# Side-chain replacements in a minibinder against a UspA domain protein

The starting design is a helical minibinder of 90 residues that lays its first and fourth helices against the target, a UspA domain-containing protein from Burkholderiaceae. Every structure and binding outcome described here comes from computational prediction, and none is measured.

Target: MLKLLVPVGQSQRSLQAVRHAAFLYHERCASEVVLVNVQPPLESTRLEAFHSLAKLRQIEHDFSEGELAQAIGILKDADVKYSVAMKVGPIADAIAACATENGCDEIVVVAPRRDPVHALTHCFHRSILDRLVRIASVPVTAVR

Starting design: SMAEVRRKVRNALADAVADIAPNRYDSKKAAEELVEKARRVLEENAGRSVSEIFRAIEDLVQAELDPDDAEMGLGFLKQVRAVIDKALAQ

Computed backbone of the complex, before any changes:
Amino acid sequence: MLKLLVPVGQSQRSLQAVRHAAFLYHERCASEVVLVNVQPPLESTRLEAFHSLAKLRQIEHDFSEGELAQAIGILKDADVKYSVAMKVGPIADAIAACATENGCDEIVVVAPRRDPVHALTHCFHRSILDRLVRIASVPVTAVR
Amino acid sequence: SMAEVRRKVRNALADAVADIAPNRYDSKKAAEELVEKARRVLEENAGRSVSEIFRAIEDLVQAELDPDDAEMGLGFLKQVRAVIDKALAQ
Repeated sequence: MLKLLVPVGQSQRSLQAVRHAAFLYHERCASEVVLVNVQPPLESTRLEAFHSLAKLRQIEHDFSEGELAQAIGILKDADVKYSVAMKVGPIADAIAACATENGCDEIVVVAPRRDPVHALTHCFHRSILDRLVRIASVPVTAVR
Repeated sequence: SMAEVRRKVRNALADAVADIAPNRYDSKKAAEELVEKARRVLEENAGRSVSEIFRAIEDLVQAELDPDDAEMGLGFLKQVRAVIDKALAQ
């Protein structure tokens, strides 16, 4: 059975990946779900003009807890075995590292939406998913 | 002074846009263009209130990024705003 890593962000769409992981767990495809939230590093900004580094790290932790709350609720309500990881840094790199660190077998993410107007009028932007597939050492499953 | 607070806010926002910019998404030119646009917006709004400065940058992020990237960027700006608001409340 698989250990799944599910990145959770501010988007309600990320909860679709959490629900899919819960489905896989109940279908006996997965034995555990790891939720990961990645925060941008507040300390990389000149916010030390307003707060100490220790305070900035506390604020990052508080935001991470807030973003994870709904995902945790879904897994608790579904009686899924899960754990939580909180990371700071570049999103795709932190997700890939988290998968390795926790011995995850697969990463389940929400597929990016693309605005049809932007797709027709702009060069393709590389998504977080595209980078994640390049650097992750495990399969990446994108859900809608 | 409020002028000094606004300057510190603009500095923090310039840094925040650099973190949002898609350098992490392997488009260095697009990232540099967003950062430069942000600098112009911040300069144009230098005399405005903190709320107006934030709105101007939020509008830029919303206009310039694909919906999912904009949502993440706005989330980070919300964190930056919370940091500043907590400091100003003391």

The binder's first helix runs along the target from Ser44 to Phe50. One end of its fourth helix meets target Leu47, Phe50 and Ile59, while the other reaches polar ground near target Ser11, Arg13 and Arg113. Each round makes one replacement in the reference, the best design so far.

1. What happens with p.Asp19Val, which removes a first-helix aspartate that hydrogen bonds to target Ser44? Predicted binding is greatly improved, and this variant becomes the reference. The valine rests against target Pro41, while hydrogen bonds from binder Glu71 to target Ser11 and from binder Gly75 to target Gln10 disappear. A nonpolar group probably suits the proline ring better than a carboxylate, which is costly to withdraw from water.

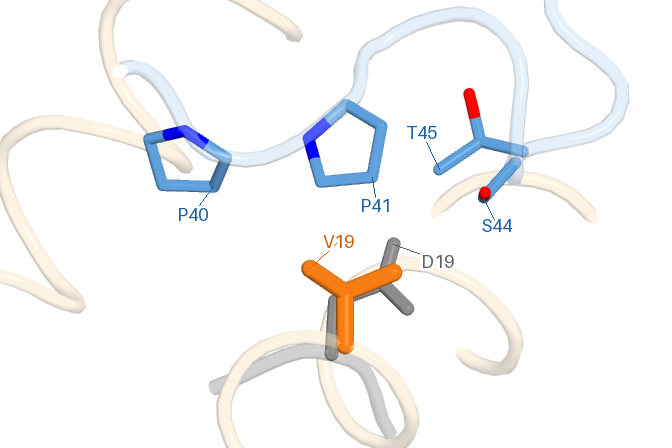
The p.Asp19Val site, with the old side chain in gray, the new one in orange, and target Pro40, Pro41, Ser44 and Thr45 in blue. These views use one predicted model apiece and draw its polar contacts as dashes; the discussion ignores those that don't recur across predictions.

2. One turn away, binder Asp15 lies against target Thr45 and holds target Arg46 by a salt bridge and a hydrogen bond to its backbone, so what does p.Asp15Lys do? It is computed to be unfavorable and is dropped. Lysine touches the same residues but forms neither bond, and binder Asn11 and Ala12 lose their hold on target Arg46 and Leu47. A positive charge facing the arginine likely loosens this stretch.

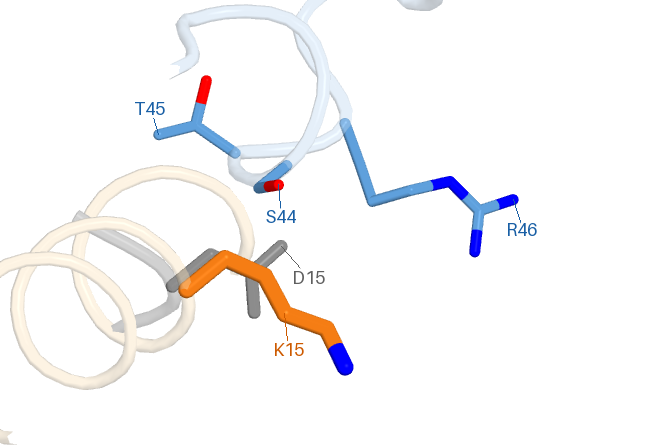
The p.Asp15Lys replacement beside target Ser44, Thr45 and Arg46.

3. Does p.Val9Ala matter, given that this first-helix valine only grazes target Phe50? Predicted binding is essentially unchanged, and the reference stands. Alanine grazes the same ring, suggesting that valine's extra carbons add little to the interface.

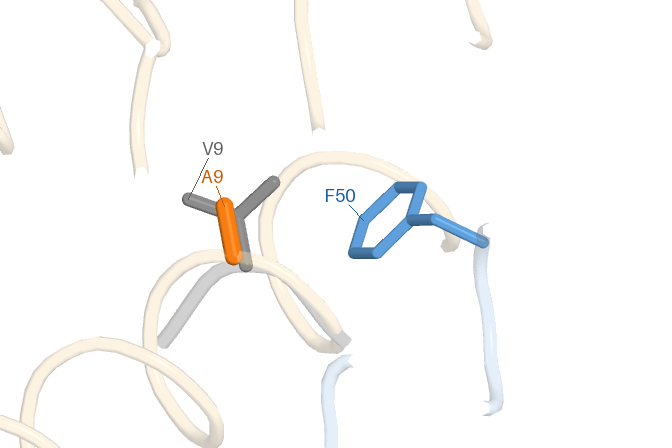
The p.Val9Ala replacement near target Phe50.

4. In the third helix, the backbone of binder Glu64 hydrogen bonds to target His122, so how does p.Glu64Phe fare? It performs about like the reference in silico and is not kept. The bond survives, as is reasonable for one made by the main chain, and the ring finds no new partner.

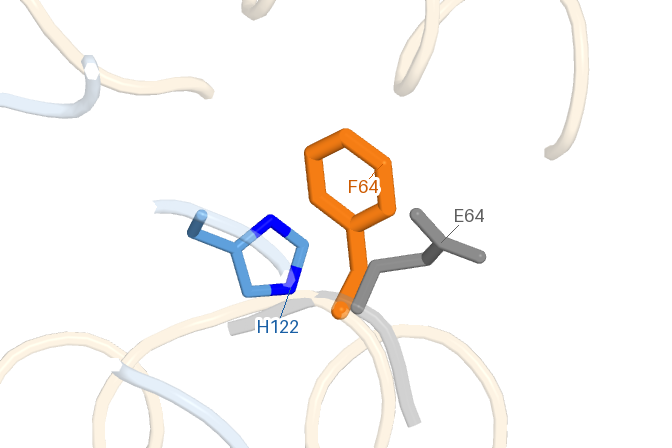
The p.Glu64Phe replacement with target His122.

5. What follows from p.Ala12Asn, where a small first-helix side chain sits against target Leu47? Predicted binding is reduced, so alanine stays. Asparagine touches target Arg46 and Leu47 and hydrogen bonds to their backbone, and binder Val19 gains contact with target Ser44. The added bonds may not repay the cost of fitting a larger, polar group beside the leucine.

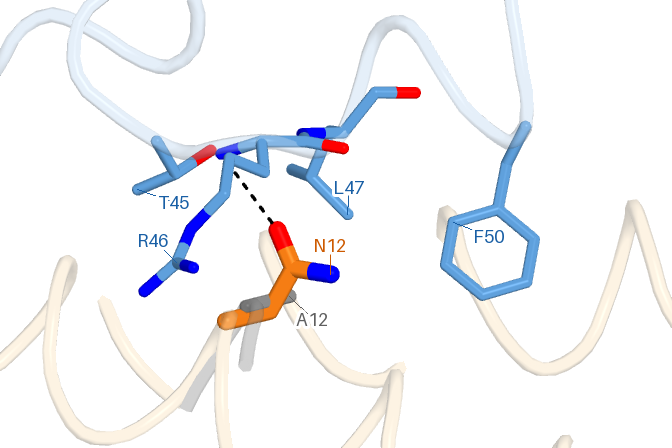
The p.Ala12Asn replacement among target Thr45, Arg46, Leu47 and Phe50.

6. And p.Ala63Glu, at a third-helix alanine that just brushes target His118? No clear change in affinity is expected, and the reference holds. The glutamate has no lasting partner on the target and presumably faces water. Binder Arg24 and Ala82 gain contacts with target Ile128 and Phe63, respectively, without evident benefit.

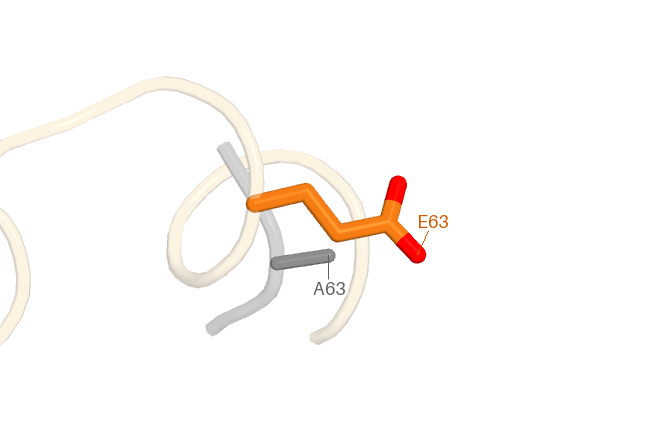
The p.Ala63Glu site, with no target residue close enough to draw.

7. Binder Met72, in the fourth helix, nestles against target Ile91 and Ile128, so what comes of p.Met72Phe? It is computed to be neutral, and methionine remains. The ring keeps Ile91 but exchanges Ile128 for target Pro40, while new contacts elsewhere include a hydrogen bond from binder Gln79 to target Glu67. One hydrophobic arrangement seems about as good as the other.

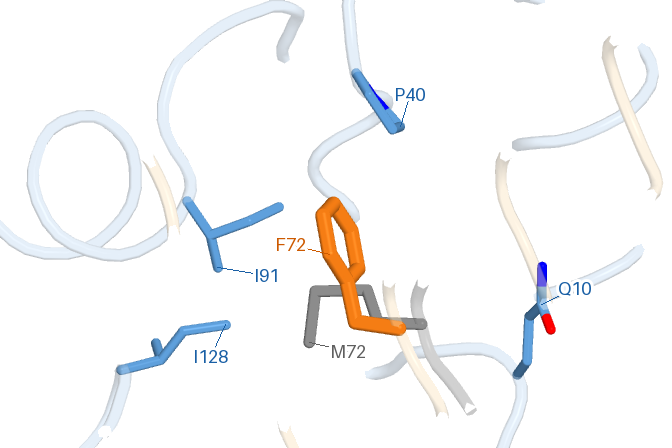
The p.Met72Phe replacement among target Gln10, Pro40, Ile91 and Ile128.

8. What about p.Arg24Val, at a first-helix arginine that has no persistent contact with the target? The variant outperforms the reference in silico by a wide margin and takes its place. Valine only skims target His125 and Arg126, and binder Glu71 regains its hydrogen bond to target Ser11. These contacts hardly explain so large an effect, though removing a positive charge near target Arg126 may relieve repulsion.

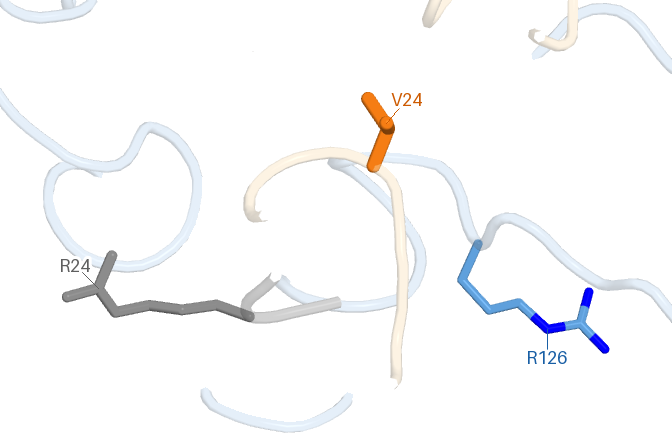
The p.Arg24Val replacement near target Arg126, with the old binder laid onto the new pose.

9. How does the design respond to p.Lys8Thr, which shortens a first-helix side chain lying across target Ala49 and Phe50? Predicted binding stays about level, and lysine is retained. Threonine keeps only the Phe50 contact, while binder Pro67 comes against target Arg113. The reach to target Ala49 appears dispensable.

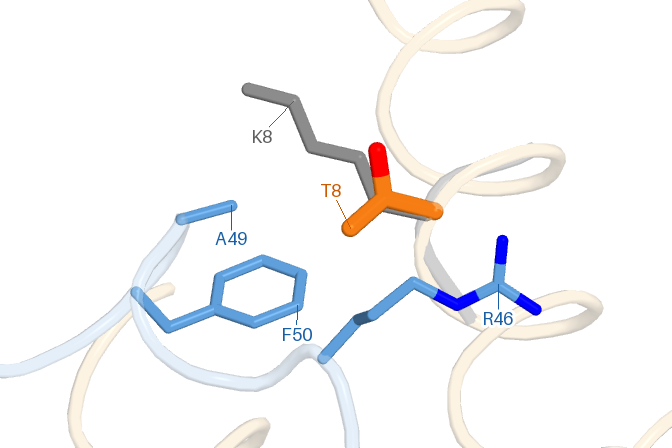
The p.Lys8Thr replacement with target Arg46, Ala49 and Phe50.

10. Binder Leu65 sits in the loop before the fourth helix without a regular partner on the target, so what should we expect of p.Leu65His? It underperforms in silico and is set aside. Histidine finds no regular partner either, although binder Asp26 gains salt bridges to target Arg126 and Arg131. The contacts leave the loss unexplained, but leucine may help the binder hold this loop in shape.

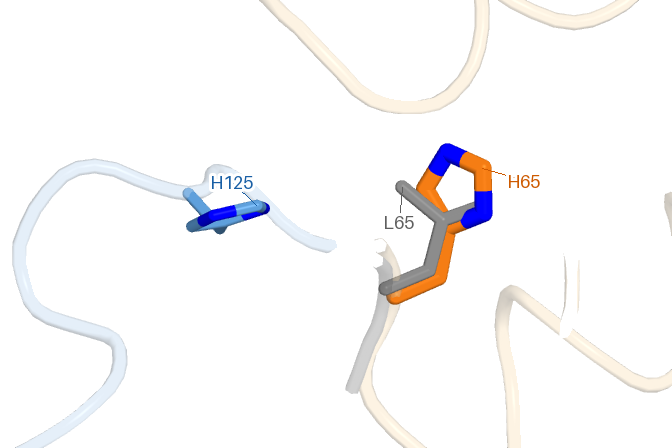
The p.Leu65His replacement near target His125.

11. Early in the first helix, binder Val5 lightly touches target Phe50, so does the extra carbon of p.Val5Ile make a difference? Computed affinity is much the same, and valine stays. Isoleucine's contact is just as faint, probably because the position lies at the rim. A new backbone hydrogen bond from binder Leu65 to target His118 brings no apparent advantage.

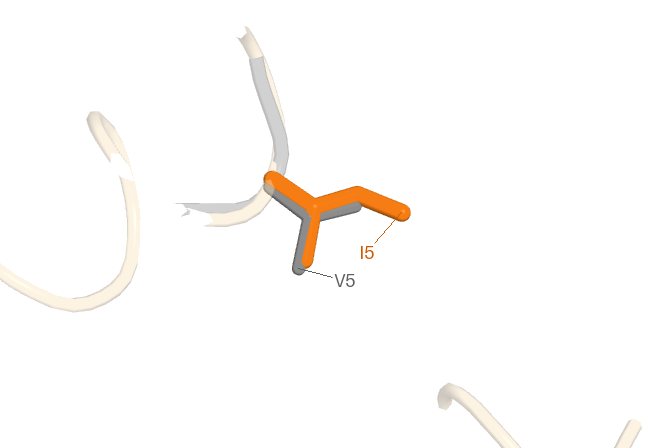
The p.Val5Ile site, with no target residue near enough to be shown.

12. In the current reference, binder Glu64 makes only glancing contact with target His118, so what does shortening it by p.Glu64Asp do? Predicted binding is effectively unchanged, and the reference remains. Aspartate keeps the charge but drops the contact, which was apparently worth little.

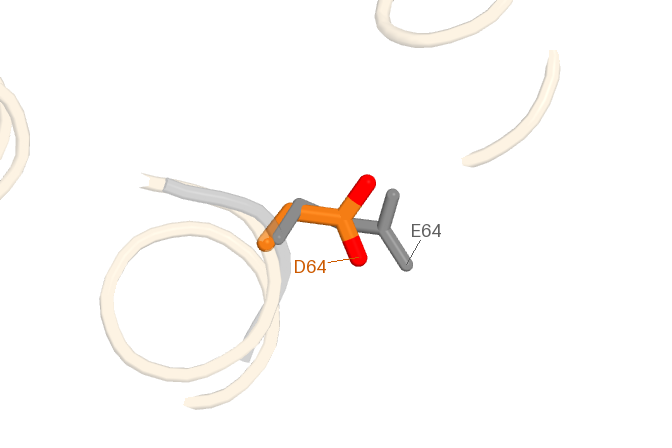
The p.Glu64Asp site, with no target residue within drawing range.

13. What results from p.Pro67Lys, where a proline at the start of the fourth helix leans on target Asp115? The variant roughly ties with the reference in silico and is not adopted. Lysine keeps that contact, and its backbone hydrogen bonds to target Arg113 and Asp115. Binder Leu65 and Asp66 gain contacts too, but losing proline's rigidity may offset these additions.

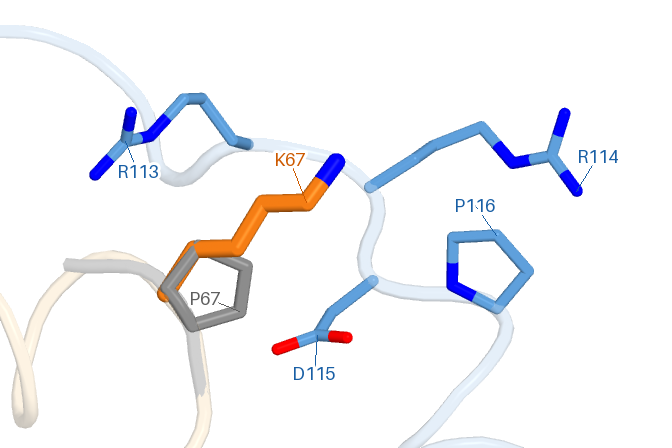
The p.Pro67Lys replacement beside target Arg113, Arg114, Asp115 and Pro116.

14. Would the opposite charge, p.Pro67Glu, behave differently in place of that proline beside target Asp115? This too is computed to be neutral, and proline stays. Glutamate forms a salt bridge with target Arg113 and a backbone hydrogen bond to Asp115. Since either charge is tolerated, the site is probably exposed enough for water to damp charge effects.

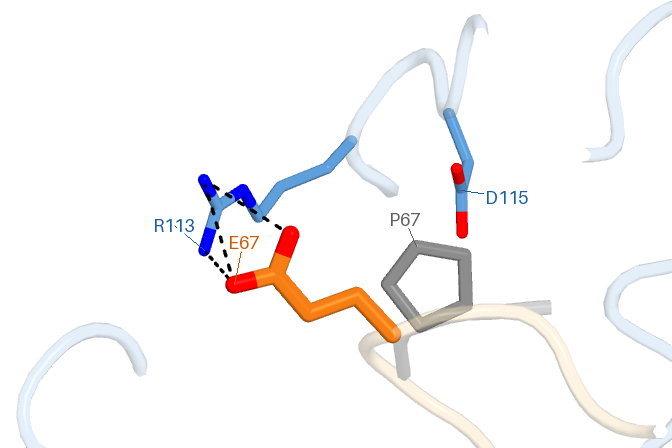
The p.Pro67Glu replacement beside target Arg113 and Asp115.

15. Midway along the fourth helix, binder Phe76 meets target Pro40, Pro41, Leu42 and Thr45, so how does p.Phe76Ala turn out? It is predicted to diminish binding sharply and is discarded. Alanine retains only a faint touch on target Pro40. The ring most likely fills a largely nonpolar hollow that a methyl group leaves empty.

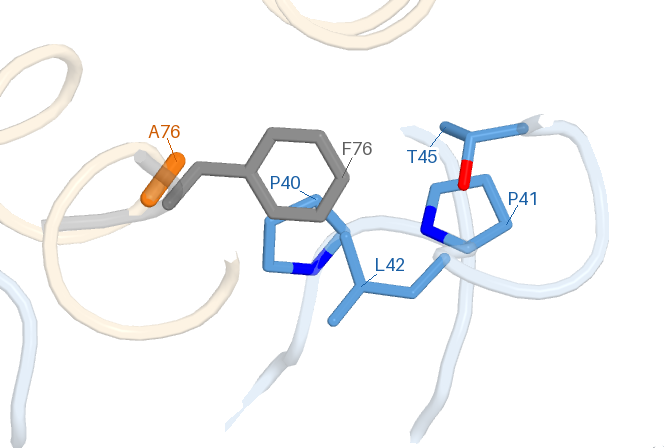
The p.Phe76Ala replacement among target Pro40, Pro41, Leu42 and Thr45.

16. What does p.Asn11Gln do to a first-helix amide that lies along target Arg46? Expected affinity hardly moves, so asparagine is kept. Glutamine lies along the same arginine, suggesting that either length fits, and binder Lys8 leaves target Ala49 at no evident cost.

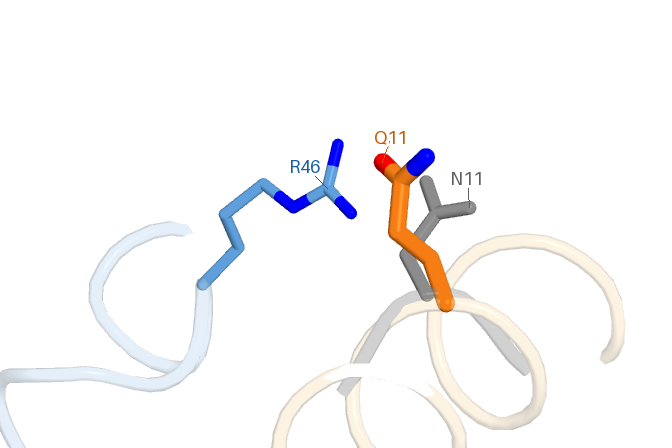
The p.Asn11Gln replacement next to target Arg46.

17. What if p.Glu64Gln removes the charge from the glutamate that skims target His118? Predicted binding is about the same, and the reference is retained. Glutamine skims that histidine too, and binder Asp66 gains a salt bridge to target Arg114. With phenylalanine and aspartate also neutral here, this side chain seems to contribute little.

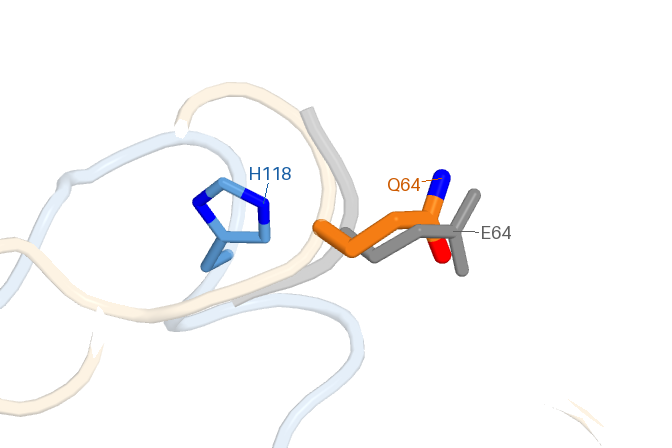
The p.Glu64Gln replacement near target His118.

18. Binder Ala82, in the fourth helix, has no consistent contact with the target, so what is the effect of p.Ala82Phe? It is expected to enhance affinity, and the variant becomes the reference. The ring settles against target Ile59 and Phe63, probably covering nonpolar surface that alanine can scarcely reach. Binder Asp26 also ceases to crowd the like charge of target Asp130, but that happens in neutral and unfavorable rounds as well, so it is an unlikely explanation.

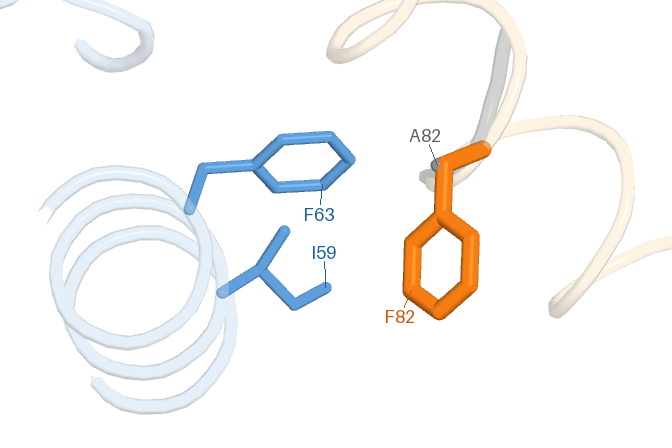
The p.Ala82Phe replacement with target Ile59 and Phe63.

The best design overall carries p.Asp19Val, p.Arg24Val and p.Ala82Phe. It far outperforms the starting design in silico, and its interface is predicted with confidence.

Final design: SMAEVRRKVRNALADAVAVIAPNVYDSKKAAEELVEKARRVLEENAGRSVSEIFRAIEDLVQAELDPDDAEMGLGFLKQVRFVIDKALAQ

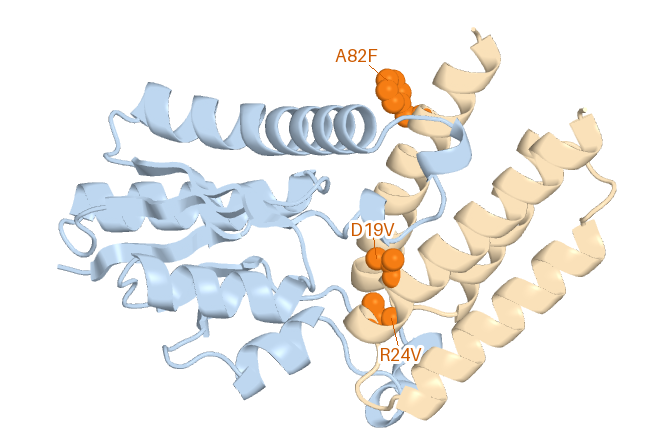
The final complex, with the target in pale blue, the binder in pale orange, and the side chains that differ from the start as orange spheres.

What, then, does this target want from a binder? The predictions favor nonpolar cover for its nonpolar surfaces: a large ring at binder position 76 against target Pro40, Pro41 and Leu42, valine at 19 beside the same prolines, and an aromatic side chain at 82 against target Ile59 and Phe63. At binder position 24 they prefer a small, uncharged valine, which in the final model touches target Ile128, and at 72 either methionine or phenylalanine serves. Binder Val80, Val83 and Ile84 extend the hydrophobic face over target Leu47, although no round tests them.

Around target Arg46 and Leu47, the predictions favor an acidic side chain at binder position 15 and a small one at 12. They argue against a positive charge at binder positions 15 or 24, a larger polar group at 12, a small side chain at 76, and histidine in place of Leu65. Binder positions 5, 8, 9, 11, 63, 64 and 67 tolerate the replacements tried without gaining from them, and an added hydrogen bond or salt bridge is not, by itself, a sign of better predicted binding.